Designing a minibinder against NusA

The target is a probable transcription termination protein NusA, or possibly one domain of it. The site is mostly helical and combines hydrophobic side chains with polar and charged ones.

Target sequence: MSSGIKFTSHEMRYIALFESITGATVKDCIVNDDSGRIIFVVKEGNIGMAIGRRGKNIHLLEKMTGKKHEVIEHSENPAQFIKNALKPARVNEIRITERPDGKTIAVVSVNPKDKGVAIGKNGRNAERIRFLAKRYFQIQNVSIM

The starting design, a 63-residue minibinder: NRRTRAEEERRVRPLRGMARFLGMPPAELDRLVAGFRRSDAPDAFERAIDYLFRYRDRLRAAA

A model of the two together, with the target as the first chain:
Amino acid sequence: MSSGIKFTSHEMRYIALFESITGATVKDCIVNDDSGRIIFVVKEGNIGMAIGRRGKNIHLLEKMTGKKHEVIEHSENPAQFIKNALKPARVNEIRITERPDGKTIAVVSVNPKDKGVAIGKNGRNAERIRFLAKRYFQIQNVSIM
Amino acid sequence: NRRTRAEEERRVRPLRGMARFLGMPPAELDRLVAGFRRSDAPDAFERAIDYLFRYRDRLRAAA
Repeated sequence: MSSGIKFTSHEMRYIALFESITGATVKDCIVNDDSGRIIFVVKEGNIGMAIGRRGKNIHLLEKMTGKKHEVIEHSENPAQFIKNALKPARVNEIRITERPDGKTIAVVSVNPKDKGVAIGKNGRNAERIRFLAKRYFQIQNVSIM
Repeated sequence: NRRTRAEEERRVRPLRGMARFLGMPPAELDRLVAGFRRSDAPDAFERAIDYLFRYRDRLRAAA
């Protein structure tokens, strides 16, 4: 999945800072200058190190850069990756289905009390998950129920 | 001795990373790190961080 991703000097600057502060290994970095957000996908097992106790690492990064830092734990398993990206929402089930036309979709069942958290304000988290699932796994749609 | 090589690297790495992110000249970066390593003050890391943030603010004011 992340093997073969190439980074520009723009992304490498943020990656170098992130790894220096957190010690975590970055698998992918997506910088959106228009929204002031950066998405970091970190090596499996590195999520706690990336965030730091009480979020201290992310707070320091956000203060230094002036950009929001969103961190997601990597997984080679598509269902596990989607589960990681949905945290802290509690996931009941993920079904990944290949249609006859070759398109792959994911249907995610979350705890009903967590549906708002899973989707995010104005659907932003759902759109982020759809973007990443398509980017890494060629999953054309993610439906959160 | 008080710290292993690995422990010292973990201690210094954030400061080097931030200084490089800001484009701090290598000589100034080396002085910052040397000063940090020599200090036994309990707030040495926080003072180095403060220096880095003031440096960043000076760069932004000059832009």

On the target, the site spans Arg13 to Gly23 and Asn57 to Gly66, and the binder faces it with helices 1 and 3. However plausible they seem, all structures and binding effects here are predictions, not measurements.

1. Q: Binder Tyr55, in helix 3, has no steady contact with the target. What does Y55A do? A: Predicted binding is about the same, so the starting design remains the running best. Alanine makes no contact either, suggesting that the interface does not need the ring.

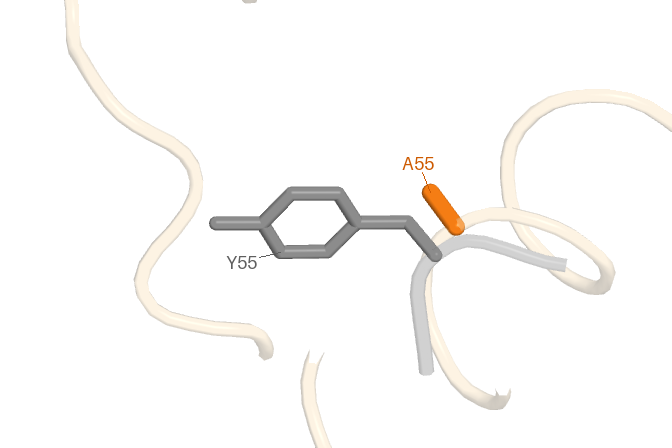
Y55A, with no target residue near enough to draw; close-ups show the old side chain in gray, the new one in orange and target residues in blue. Here and below, any dashes link polar atoms that lie close in one sampled model; a bond that most other predictions lack is treated as absent in the text.

2. Q: Binder Ser39 lies in a loop, without lasting target contact. How does S39N fare? A: It outperforms the starting design in silico and is carried forward. Asn39 also stays off the target, so contacts do not explain the gain; asparagine may suit the loop's shape.

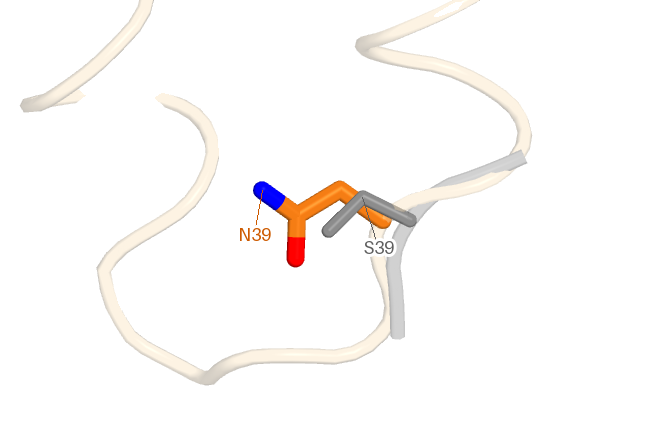
S39N, with no target residue close enough to show.

3. Q: Binder Phe21, in helix 1, packs against target Arg13, Tyr14, Leu17, Met64 and Thr65, and its backbone hydrogen-bonds to that arginine. What happens with F21Y? A: The variant scores far below the running best and is dropped. The model cannot place it confidently on the target. This snug, largely hydrophobic spot probably accommodates an added hydroxyl poorly.

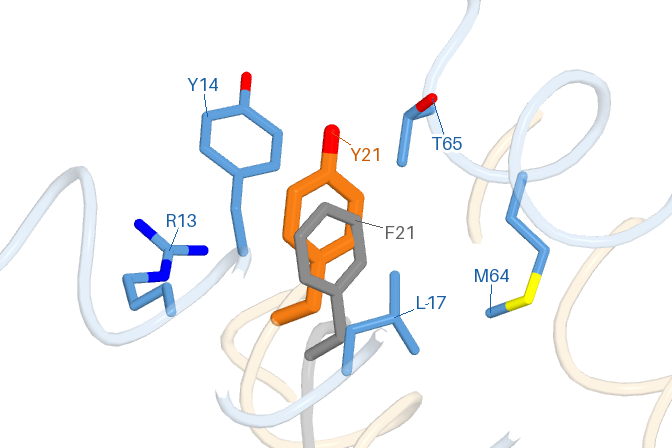
F21Y with target Arg13, Tyr14, Leu17, Met64 and Thr65.

4. Q: Binder Arg60, in helix 3, only grazes target Met64. What comes of R60V? A: Predicted binding is much weaker, and arginine stays. Val60 has no steady target contact, but losing so faint a touch hardly explains the drop. Valine, branched near the backbone, may unsettle the helix.

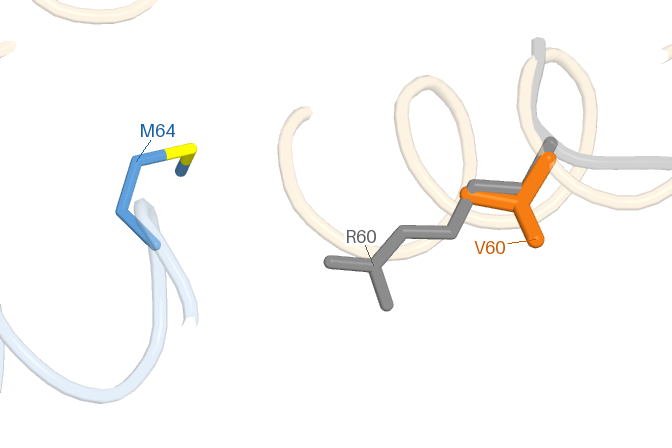
R60V with target Met64.

5. Q: Binder Met18, in helix 1, rests against target Leu17, Ile21, Leu60 and Met64. What is the effect of M18F? A: It comes out about level in the prediction and is not adopted. Phe18 keeps only Leu17 and Met64. Binder Phe21 and Leu22 also lose target Met64, and binder Ile49 loses target Leu60. The broad ring may compensate for the packing it displaces.

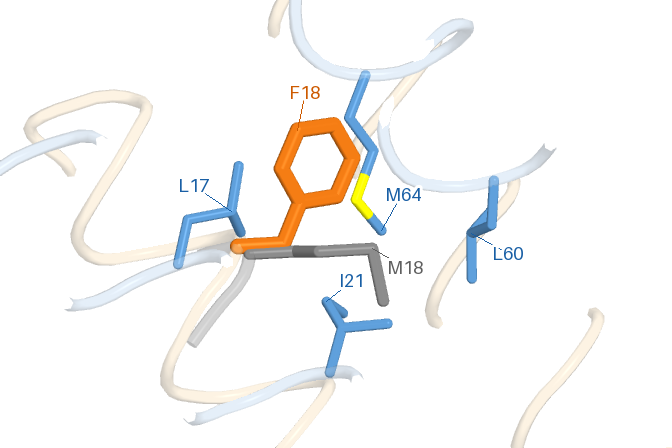
M18F with target Leu17, Ile21, Leu60 and Met64.

6. Q: Binder Leu22, in helix 1, packs against target Met64. How does L22H compare? A: It is far less likely to bind, by the model, and is discarded. No reliable bound arrangement emerges. A rigid, polar ring is probably a poor substitute for leucine beside the greasy methionine.

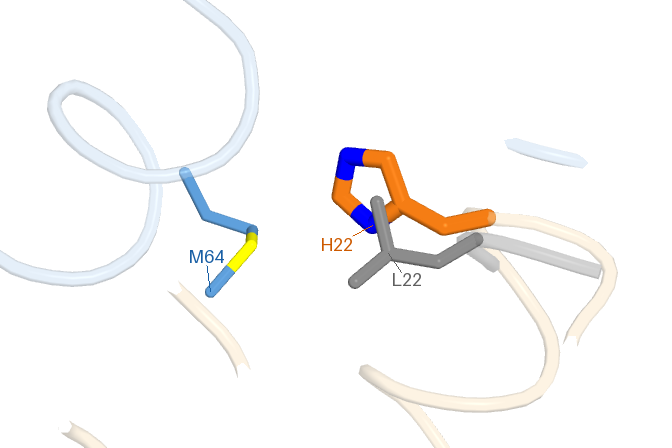
L22H with target Met64.

7. Q: Binder Arg56, in helix 3, hydrogen-bonds to the backbone of target Lys63. What follows from R56E? A: The variant falls far behind in the prediction, so Arg56 remains. Its position on the target becomes uncertain. Glutamate cannot donate a hydrogen bond to a backbone carbonyl as arginine can, and its negative charge may be unwelcome there.

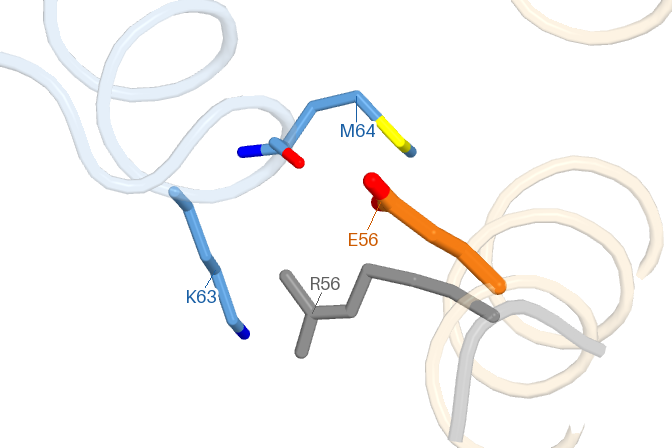
R56E, laid onto the earlier design's pose, with target Lys63 and Met64.

8. Q: Binder Phe21 nestles among target Arg13, Tyr14, Leu17, Met64 and Thr65. What does F21D do? A: It underperforms badly in silico and is set aside. As with tyrosine, the model finds no convincing placement. Aspartate could in principle pair with target Arg13, but both substitutions suggest that this spot prefers a wholly nonpolar ring.

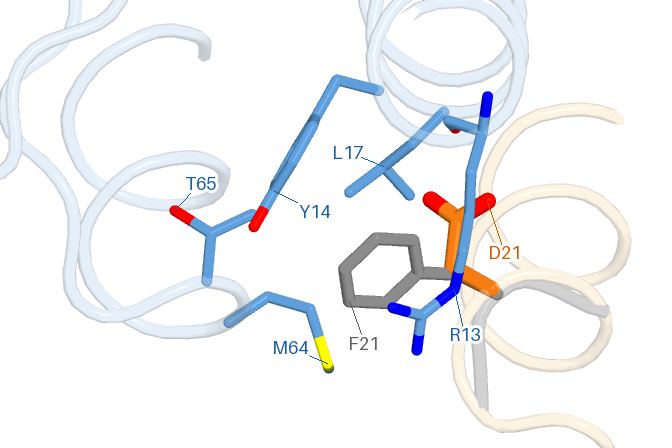
F21D, laid onto the earlier design's pose, with target Arg13, Tyr14, Leu17, Met64 and Thr65.

9. Q: Binder Met18 touches target Leu17, Ile21, Leu60 and Met64. How does M18L turn out? A: It scores far below the running best, which keeps methionine. Leu18 retains all but Leu60, while binder Arg56 gains packing and a hydrogen bond to the backbone at target Met64. Phe18 also lost Leu60 without penalty, so that loss alone is no explanation. Leucine may lack both methionine's flexible reach and phenylalanine's broad surface.

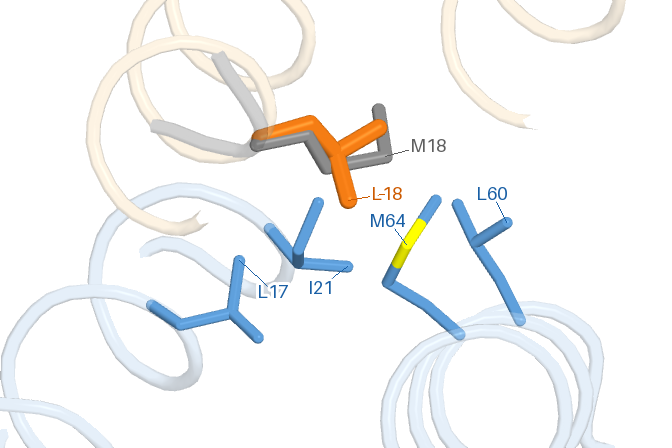
M18L with target Leu17, Ile21, Leu60 and Met64.

10. Q: Binder Ile49, in helix 3, leans on target Leu60. What does I49Y bring? A: Predicted binding is weaker, and the mutation is not kept. Tyr49 still touches Leu60, so the contacts leave the decline unexplained. The larger, more polar side chain may fit less comfortably.

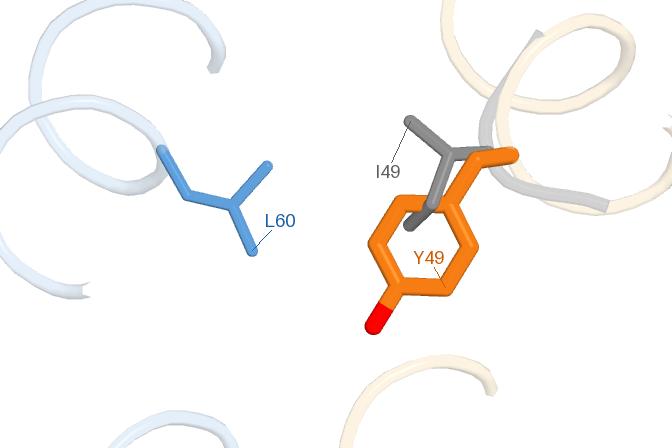
I49Y with target Leu60.

11. Q: Binder Pro14, in helix 1, sits against target Ile21. What happens with P14R? A: It comes out ahead in the prediction and becomes the running best, joining S39N. Arg14 keeps that packing and adds a hydrogen bond to the backbone of target Ile21. Binder Arg56 now packs against target Met64, while binder Ile49 loses target Leu60. The new bond probably helps, and removing proline may also steady the helix.

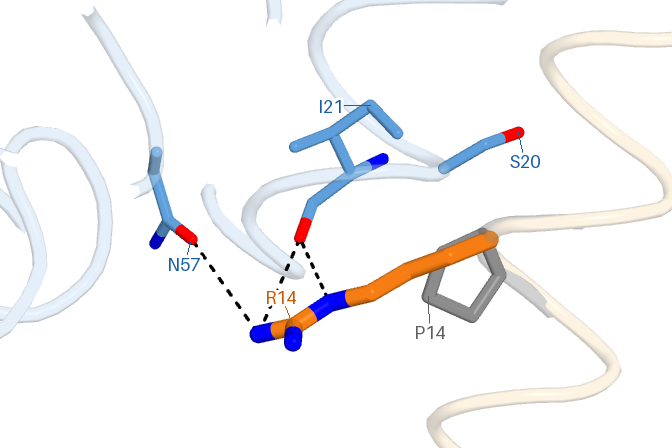
P14R with target Ser20, Ile21 and Asn57.

12. Q: Binder Leu22 lies against target Met64. How does L22I fare? A: The variant is less likely to bind, by the model, so leucine stays. Ile22 only brushes Met64. Binder Met18 loses target Leu17, and binder Arg56 trades its packing on Met64 for a hydrogen bond to that residue's backbone. Isoleucine is similarly hydrophobic, so shape is the likely cause.

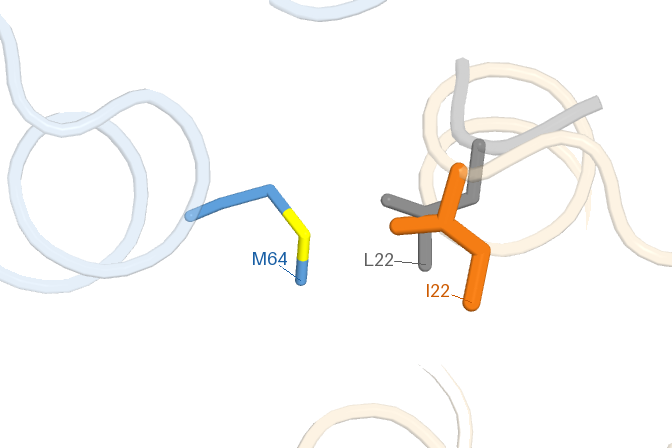
L22I with target Met64.

13. Q: Binder Arg10, in helix 1, makes no consistent target contact. What is the result of R10K? A: It scores about even with the running best and is not taken up. Lys10 stays clear of the target and preserves the positive charge. Binder Arg13 loses its packing on target Ser20, apparently at little cost.

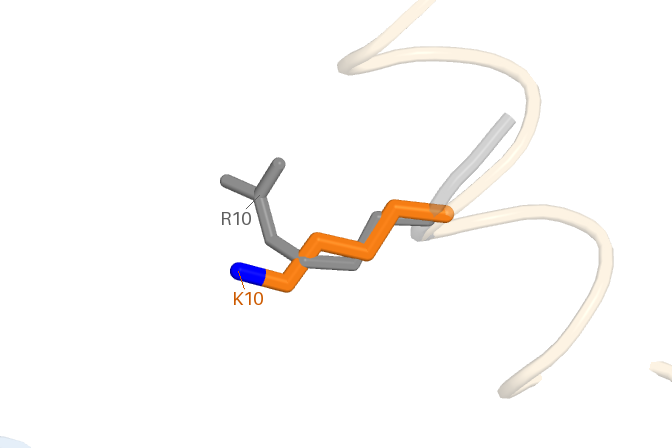
R10K, with no target residue within drawing range.

14. Q: Binder Leu22 has target Met64 as its packing partner. What does L22Y do? A: Predicted binding is much weaker, and the running best stands. Tyr22 packs against Met64 and hydrogen-bonds to its backbone, but binder Met18 loses target Leu17 and binder Arg56 loses its Met64 packing. Together with histidine and isoleucine, this suggests that leucine's particular shape matters more than an extra hydrogen bond.

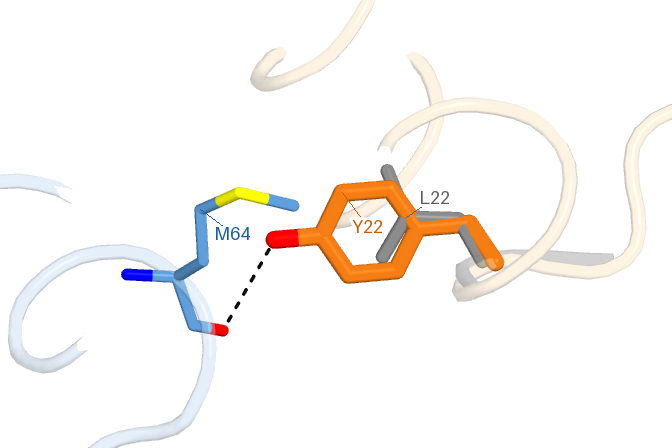
L22Y with target Met64.

15. Q: Binder Arg5, early in helix 1, has no steady target contact. How does R5P compare? A: The two designs perform alike in silico, and arginine is retained. Pro5 makes no contact either. Proline often disrupts helices, but may be tolerated this near the start of one.

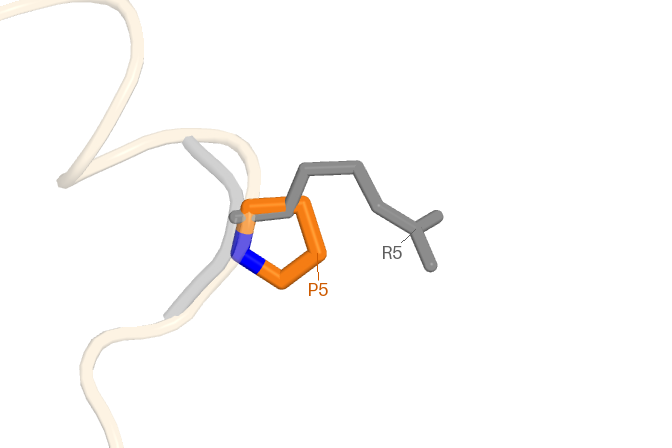
R5P, with no target residue near enough to appear.

16. Q: Binder Asn1, in the terminal loop, holds no lasting contact with the target. What comes of N1S? A: Predicted binding is essentially unchanged, so Asn1 stays. Serine also remains off the target, and a loose chain end probably accepts either small polar residue.

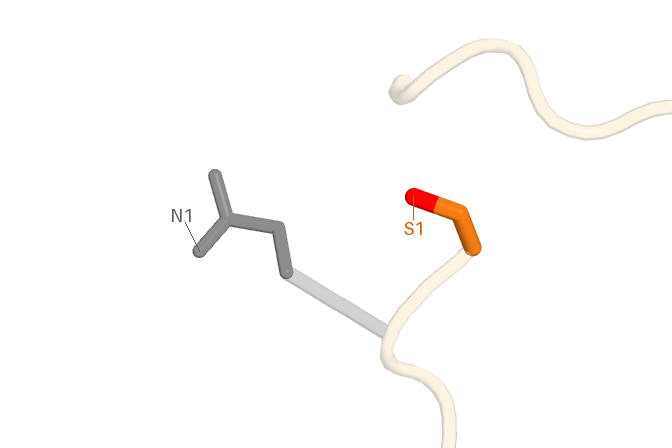
N1S, with the old binder laid onto the new pose and no target residue close enough to draw.

17. Q: Binder Arg37, in helix 2, does not steadily touch the target. What is the effect of R37K? A: It comes out neither ahead nor behind in the prediction and is not carried forward. Lys37 keeps the charge and likewise makes no contact, which probably explains the tie.

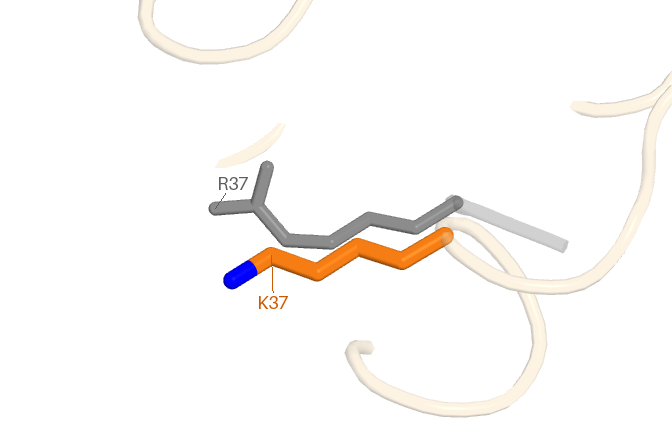
R37K, with no target residue close enough to include.

The overall best design is P14R/S39N, which outperforms the starting design in silico and has a confidently predicted interface.

Its sequence: NRRTRAEEERRVRRLRGMARFLGMPPAELDRLVAGFRRNDAPDAFERAIDYLFRYRDRLRAAA

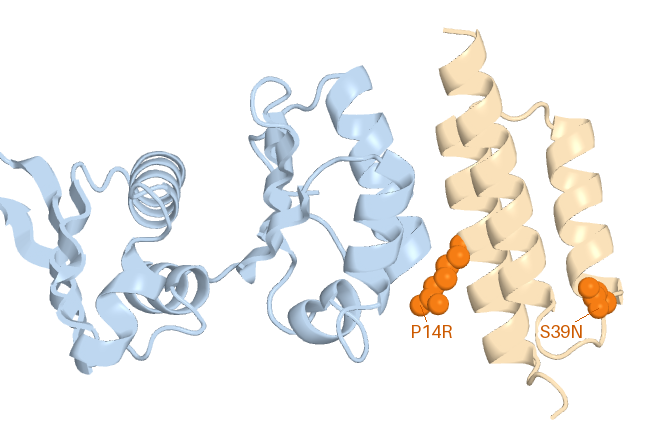
The whole final complex, with the target in pale blue, the binder in pale orange and the side chains changed by P14R/S39N as orange spheres.

What does this target want from a binder? The predictions favor close hydrophobic packing over target Leu17, Ile21, Leu60 and Met64. On the binder, that means phenylalanine at 21, leucine at 22 and methionine at 18, where phenylalanine is also tolerated. Binder Phe53, never mutated here, covers target Leu60, Lys63 and Met64.

Around this patch, the predictions favor arginines that hydrogen-bond to the target's backbone: binder Arg14 to Ile21 and binder Arg56 to Lys63. Binder Arg13, also untested, does the same at target Ser20. Binder Asn39, Ile49 and Arg60 are preferred over the alternatives tried, for reasons the contacts leave unclear.

On the binder, the predictions argue against polar groups at 21, rings or isoleucine at 22, leucine at 18, tyrosine at 49, glutamate at 56 and valine at 60. Even a chemically similar replacement, or one that adds a hydrogen bond, can weaken predicted binding within the packed patch.